Mutating a minibinder against glutathione peroxidase

The target is glutathione peroxidase from Alphaproteobacteria.

Target sequence: MMMRRTLLLALAGLAAAPRTLVAQAAPMSHLSAYAFRFGALNGGDIALADFAGKPILVVNTASQCGYTPQYAGLQALWTRYKDRGLVIIGVPSNDFGGQEPGGAPEIARTAQDDYHVTFPLAAKAAVKGGGAHPFYRWAAAERPREAPRWNFHKYLIGRDGRLKAAFASAVDPSDPGLIVAIETELGA

Starting binder sequence: MRPDFREAIRQIVRLYRRLRREFRRDGLSPEEQREILQHAKRDFAWRNEKLYRREGRLTREEYEFIMRQFKRYPVAEAIRRLARLLRR

Computed backbone of the complex, before any changes:
Amino acid sequence: MMMRRTLLLALAGLAAAPRTLVAQAAPMSHLSAYAFRFGALNGGDIALADFAGKPILVVNTASQCGYTPQYAGLQALWTRYKDRGLVIIGVPSNDFGGQEPGGAPEIARTAQDDYHVTFPLAAKAAVKGGGAHPFYRWAAAERPREAPRWNFHKYLIGRDGRLKAAFASAVDPSDPGLIVAIETELGA
Amino acid sequence: MRPDFREAIRQIVRLYRRLRREFRRDGLSPEEQREILQHAKRDFAWRNEKLYRREGRLTREEYEFIMRQFKRYPVAEAIRRLARLLRR
């Protein structure tokens, strides 16, 4: 019967969007980075708790950005520091300028085929605003003035899972201040 | 106007207009807006250099014309000038 609308259908879908997520936005100050996980680009998960005791550089990325060449510098950091315990996680996002419109194949083509990235990449995620991935909502609450404002922003997580520093998009992966911050956490 | 030149301009204008809507929606401070617009200018330069040097889709004259707008004028004025070309 067509009326099976089953009523449910339509109404439930539309009316069902009450703001139940509002409660999730508030109380994050006692968490560490280890509370969070990303979907992995090619399936599976990247659980930050699996990297406990290691510093983690979390970078939101995009394939069609003036900063996309930073993938090469990030790969150089990864090559230099991974055996000393640095973790780098790239988090592709379409939130800035719509510069990541494609899916996993297009993201992989740019990062892995063109720039030869071998560090972990997450599935595409939101990184700003109330709809951001929980890690990014947490990091923004921890450092409200240092949240991402463009692609290739970097968060540095210490060996203890605490947010230690943030670096704006224009800070190149070869920047001496970024390098000193990484070395400090590696020696902590 | 050649189709590739028109499209390069259209993409610049589209990005700027998207950013302006986001600034209003998100209530960004003037400082935040200025920072984001500086990133956008870098992106405009990178994208147009790619079209010219790597893809051969812009002539040198077209590339230099676009870049000159952003060198000579504030971002909003440069965009307004480019947008007028789309209406011709």

Nothing here was measured in an experiment; all structures and binding effects are computational predictions.

Step 1. The starting binder is the first parent. In its first helix, Leu19 rests against the target's Trp150, and in its second, Arg47 grazes the target's Gln64 and Gln99. What follows from mutating Leu19 to Phe and Arg47 to Ala?

Prediction: The variant scores far below the parent, which is kept. No reliable bound arrangement emerges. A bulkier ring might crowd Trp150, but the two effects cannot be separated here.

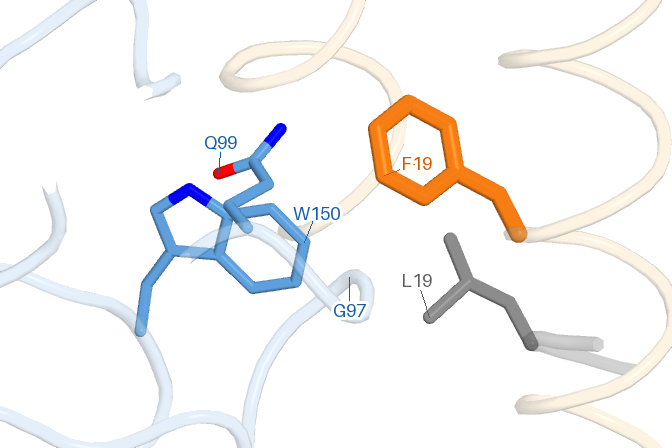
Leu19 to Phe beside the target's Gly97, Gln99 and Trp150, with the old side chain gray, the new one orange and target residues blue. These views use one predicted model apiece and draw its polar contacts as dashes; the text goes by what most predictions agree on, which may be fewer bonds.

Step 2. In the second helix, Glu32 forms a salt bridge with the target's Arg149, while Asp43 hydrogen-bonds to the target's Gln99 and Gly66 backbone. How do Glu32 to Gln and Asp43 to Glu fare together?

Prediction: They are predicted to impair binding severely, so the parent stays. The binder's placement becomes uncertain. Neutral Gln cannot form the salt bridge, and the longer Glu may overshoot the hydrogen-bond partners.

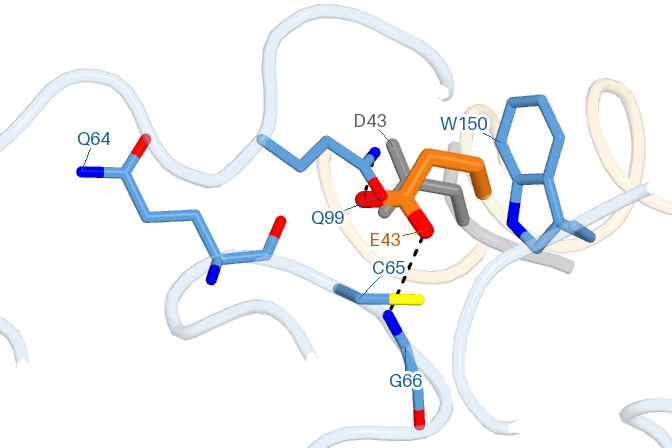
Asp43 to Glu near the target's Gly66, Gln99 and Trp150.

Step 3. Ile36, also in the second helix, leans on the target's Trp150. What if Ile36 to Val accompanies Asp43 to Ser, at the position bonded to the target's Gly66 and Gln99?

Prediction: The pair scores above the parent and is carried forward. Val36 still meets Trp150, and Ser43 keeps both hydrogen bonds, so these need no charge. The binder's Arg18 gains a hydrogen bond to the target's Asn94 backbone, and its Trp46 reaches the target's Thr68. Smaller side chains may let the helices settle closer, though neither mutation can be credited alone.

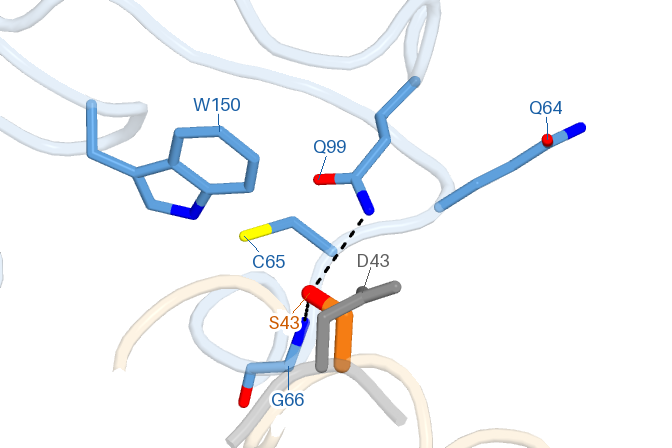
Asp43 to Ser near the target's Gly66, Gln99 and Trp150.

Step 4. In the first helix, Arg25 lies near the similarly charged Lys128 of the target, with which Asp26 forms a salt bridge. What do Arg25 to His and Asp26 to Thr do?

Prediction: They are predicted to impair binding greatly and are dropped. No dependable complex is modelled. Losing the salt bridge may outweigh any relief from repulsion.

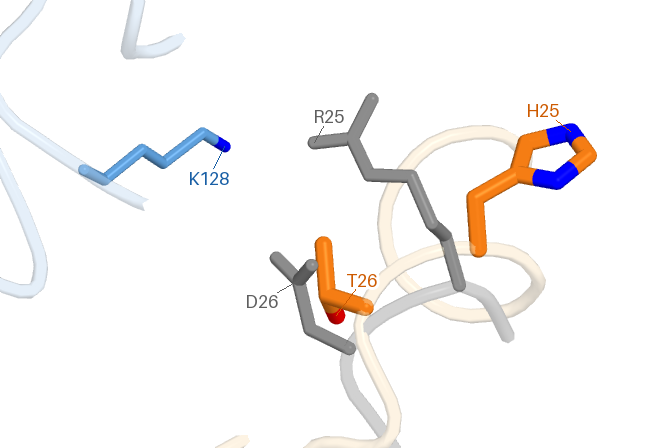
Arg25 to His and Asp26 to Thr beside the target's Lys128.

Step 5. Leu19 still contacts the target's Trp150. How does Leu19 to Phe behave by itself?

Prediction: It scores far below the parent, which remains. Phe19 touches the target's Gly97 as well as Trp150, but the binder loses Arg18's hydrogen bond to Asn94 and Glu22's salt bridge to Lys128. The ring probably nudges the first helix out of place, so an added contact can cost more than it brings.

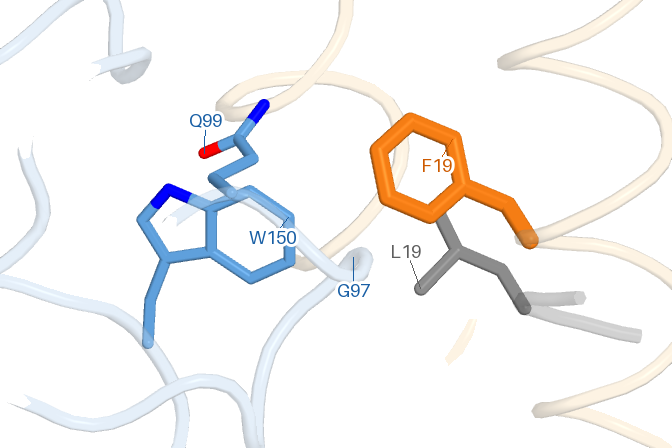
Leu19 to Phe among the target's Gly97, Gln99 and Trp150.

Step 6. Glu22 and Asp26, a turn apart in the first helix, both pair with the target's Lys128. What comes of Glu22 to Thr with Asp26 to Trp?

Prediction: A steep fall in predicted binding leaves the parent in place. The binder has no well-defined position, plausibly because Lys128 loses both acidic partners.

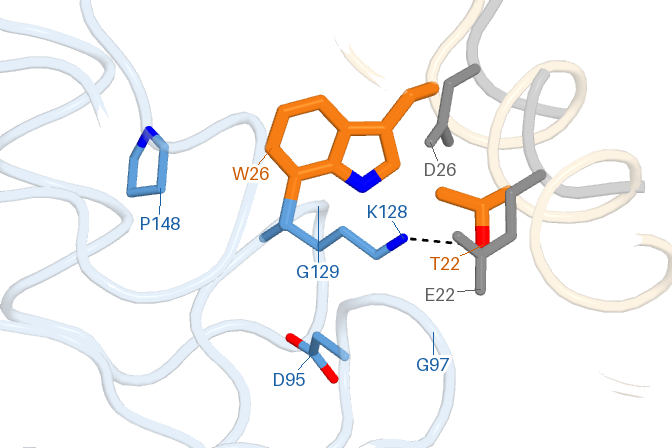
Glu22 to Thr and Asp26 to Trp near the target's Asp95, Gly97 and Lys128.

Step 7. Glu35, in the second helix, makes a salt bridge with the target's Arg149. What is the effect of Glu35 to Ser?

Prediction: This mutation is predicted to impair binding heavily and is discarded. Ser35 makes no lasting contact with the target. Short and neutral, it apparently cannot replace the acid, even with the binder's Glu32 still present.

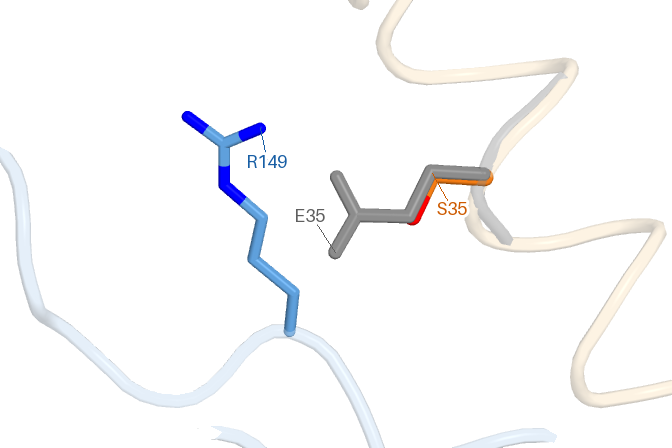
Glu35 to Ser beside the target's Arg149.

Step 8. Leu15, in the first helix, lies against the target's Gly97, and Glu35 pairs with the target's Arg149. How does Leu15 to Arg with Glu35 to Tyr compare?

Prediction: The variant scores far below the parent and is set aside. Its docking is unresolved. Removing the acid at position 35 could suffice, given step 7, so the effect of Arg15 is unknown.

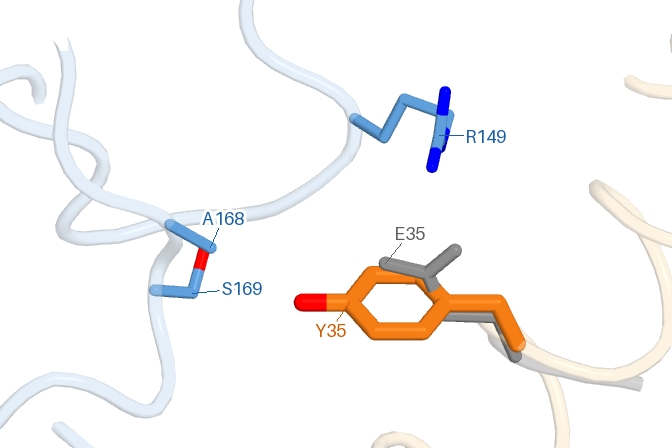
Glu35 to Tyr near the target's Arg149, Ala168 and Ser169, with the variant superimposed on the parent's pose.

Step 9. What happens at the binder's contact with the target's Trp150 on mutating Leu19 to Asn?

Prediction: The change is predicted to impair binding sharply, and the parent stands. No trustworthy pose is found. Asn is close to Leu in size, but its polar amide probably suits the tryptophan ring poorly and is less favorable in a helix.

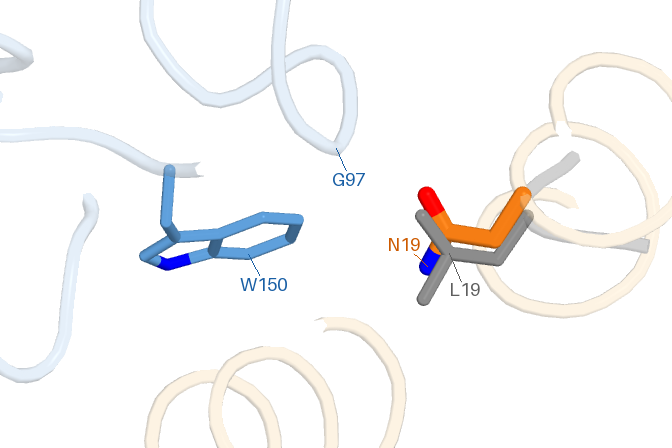
Leu19 to Asn near the target's Gly97 and Trp150.

Step 10. Leu15 covers the target's Gly97, and Glu22 reaches the target's Lys128. What results from shortening both, Leu15 to Ser and Glu22 to Asp?

Prediction: The pair scores below the parent and is not kept. Ser15 only brushes Gly97, and Asp22 scarcely reaches the target's Asp95 and Lys128, although the binder's Ala40 now meets Trp150. Asp preserves the charge, so lost reach at either position is a likely cause.

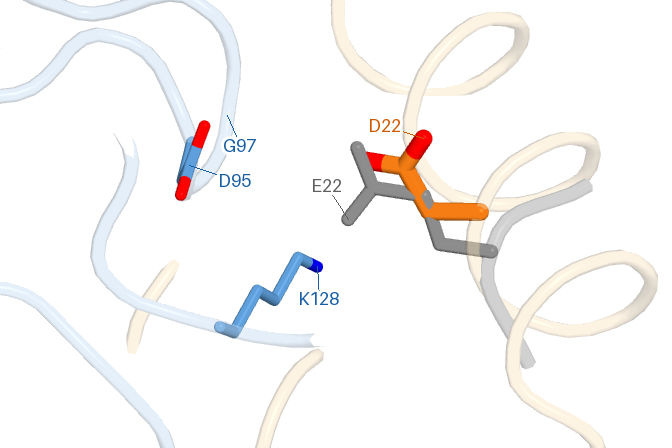
Glu22 to Asp near the target's Asp95, Gly97 and Lys128.

Step 11. In the second helix, Glu32 pairs with the target's Arg149, and Ala40 sits just within reach of the target's Trp150. What about Glu32 to Lys with Ala40 to Glu?

Prediction: Together they are predicted to impair binding badly, so the parent is unchanged. The complex cannot be modelled with confidence. Lys may repel Arg149, and Glu may force a charge against Trp150.

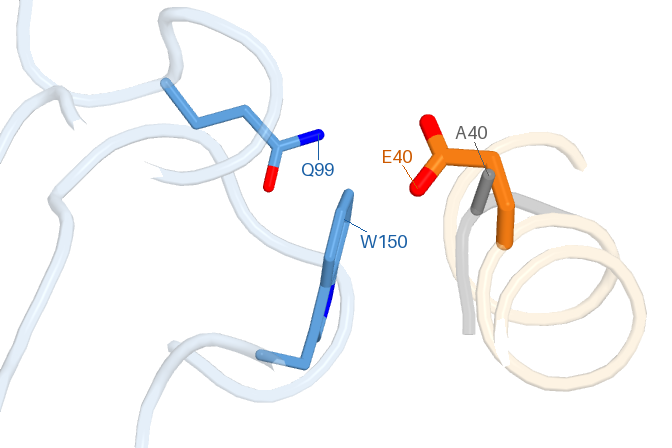
Ala40 to Glu near the target's Gln99 and Trp150, with the variant superimposed on the parent's pose.

Step 12. His39, in the second helix, touches the target's Tyr67 and Trp150 and hydrogen-bonds to the tyrosine. Glu35 pairs with the target's Arg149. Where do Glu35 to Lys and His39 to Val lead?

Prediction: The result scores far below the parent and is dropped. Its placement is unreliable. The charge reversal alone might explain this, though Val also lacks histidine's ring and hydrogen-bonding atoms.

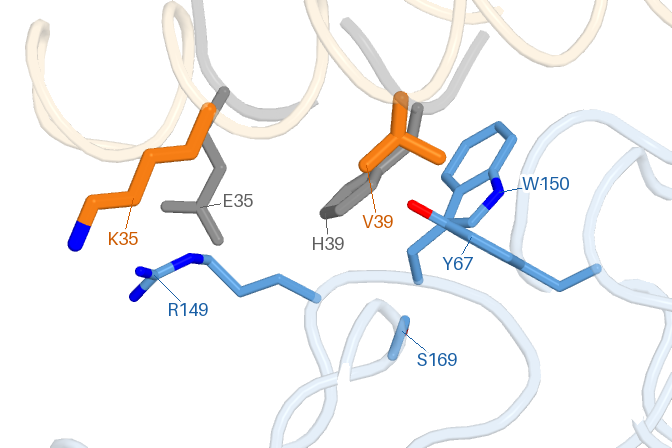
Glu35 to Lys and His39 to Val near the target's Tyr67, Arg149 and Trp150, with the variant superimposed on the parent's pose.

Step 13. With Leu15 on the target's Gly97 and His39 against its Tyr67 and Trp150, what do Leu15 to Thr and His39 to Ile bring?

Prediction: They are predicted to impair binding markedly, and the parent is retained. No convincing pose appears. Ile cannot hydrogen-bond to Tyr67, and Thr offers Gly97 less nonpolar surface; either could be responsible.

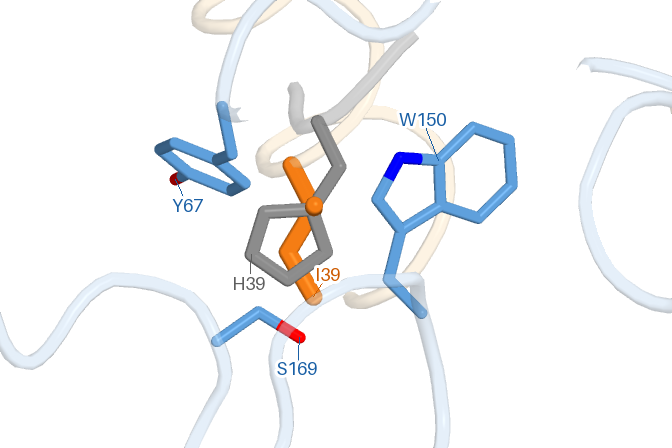
His39 to Ile near the target's Tyr67, Trp150 and Ser169.

Step 14. Leu19 remains against the target's Trp150. How does Leu19 to Val fare?

Prediction: It is predicted to improve binding and enters the new parent. Val19 keeps the Trp150 contact, while the binder's Glu22 now nestles against the target's Phe96 and its Asp26 against Lys128. Alongside Phe and Asn, this suggests that the site favors a compact, nonpolar side chain that lets the helix lie close.

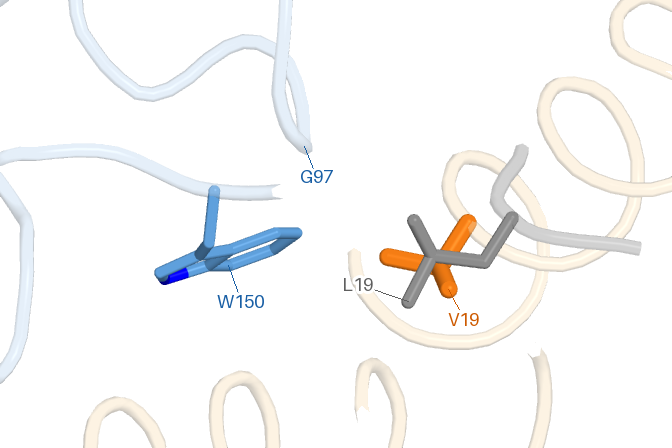
Leu19 to Val near the target's Gly97 and Trp150.

Step 15. Neither Phe23, in the first helix, nor Ile79, in the fourth, makes sustained contact with the target. What do Phe23 to Met and Ile79 to Ser do?

Prediction: The variant scores above the parent, and both mutations are kept. Neither new residue holds a target contact, so the contacts do not explain the gain.

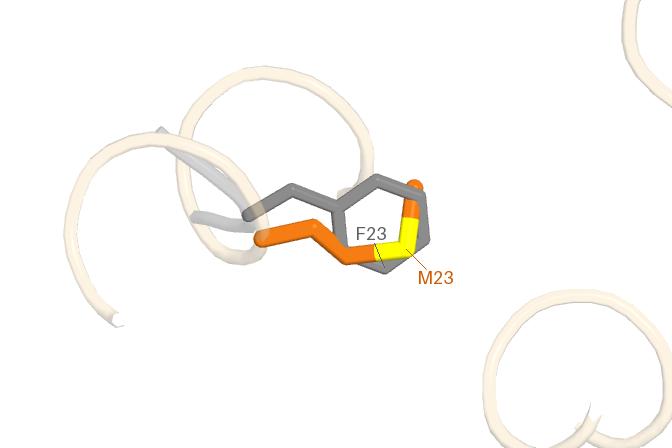
Phe23 to Met, with no target residue close enough to be drawn.

The best design combines Leu19 to Val, Phe23 to Met, Ile36 to Val, Asp43 to Ser and Ile79 to Ser. It scores far above the starting binder, with a confidently predicted interface.

Final binder sequence: MRPDFREAIRQIVRLYRRVRREMRRDGLSPEEQREVLQHAKRSFAWRNEKLYRREGRLTREEYEFIMRQFKRYPVAEASRRLARLLRR

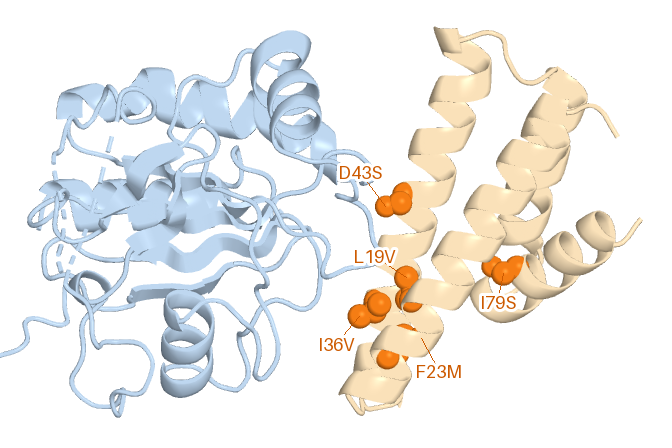
The whole final complex, with the target pale blue, the binder pale orange and side chains that differ from the start as orange spheres.

For this target, the predictions favor compact nonpolar side chains against its Trp150, as at binder positions 19 and 36, and an acid at position 35 facing its Arg149. Positions 19 and 35 have the clearest evidence, having been mutated alone.

Paired mutations give weaker support for keeping the binder's Glu32 near Arg149, Asp26 near Lys128, Leu15 over Gly97, and His39 against Tyr67 and Trp150. They also favor the long Glu22, which in the final model touches the target's Phe96 and hydrogen-bonds to the Gly97 backbone. At position 43, a small Ser suffices to bond with the target's Gly66 and Gln99. The binder's Arg18, Arg42 and Trp46 complete the interface, near the target's Asn94, Tyr67 and Cys65 respectively, but were never varied.

The predictions argue against a bulky ring or polar amide at position 19, against removing or reversing the negative charges facing Arg149 and Lys128, and, more tentatively, against replacing His39 with an aliphatic residue.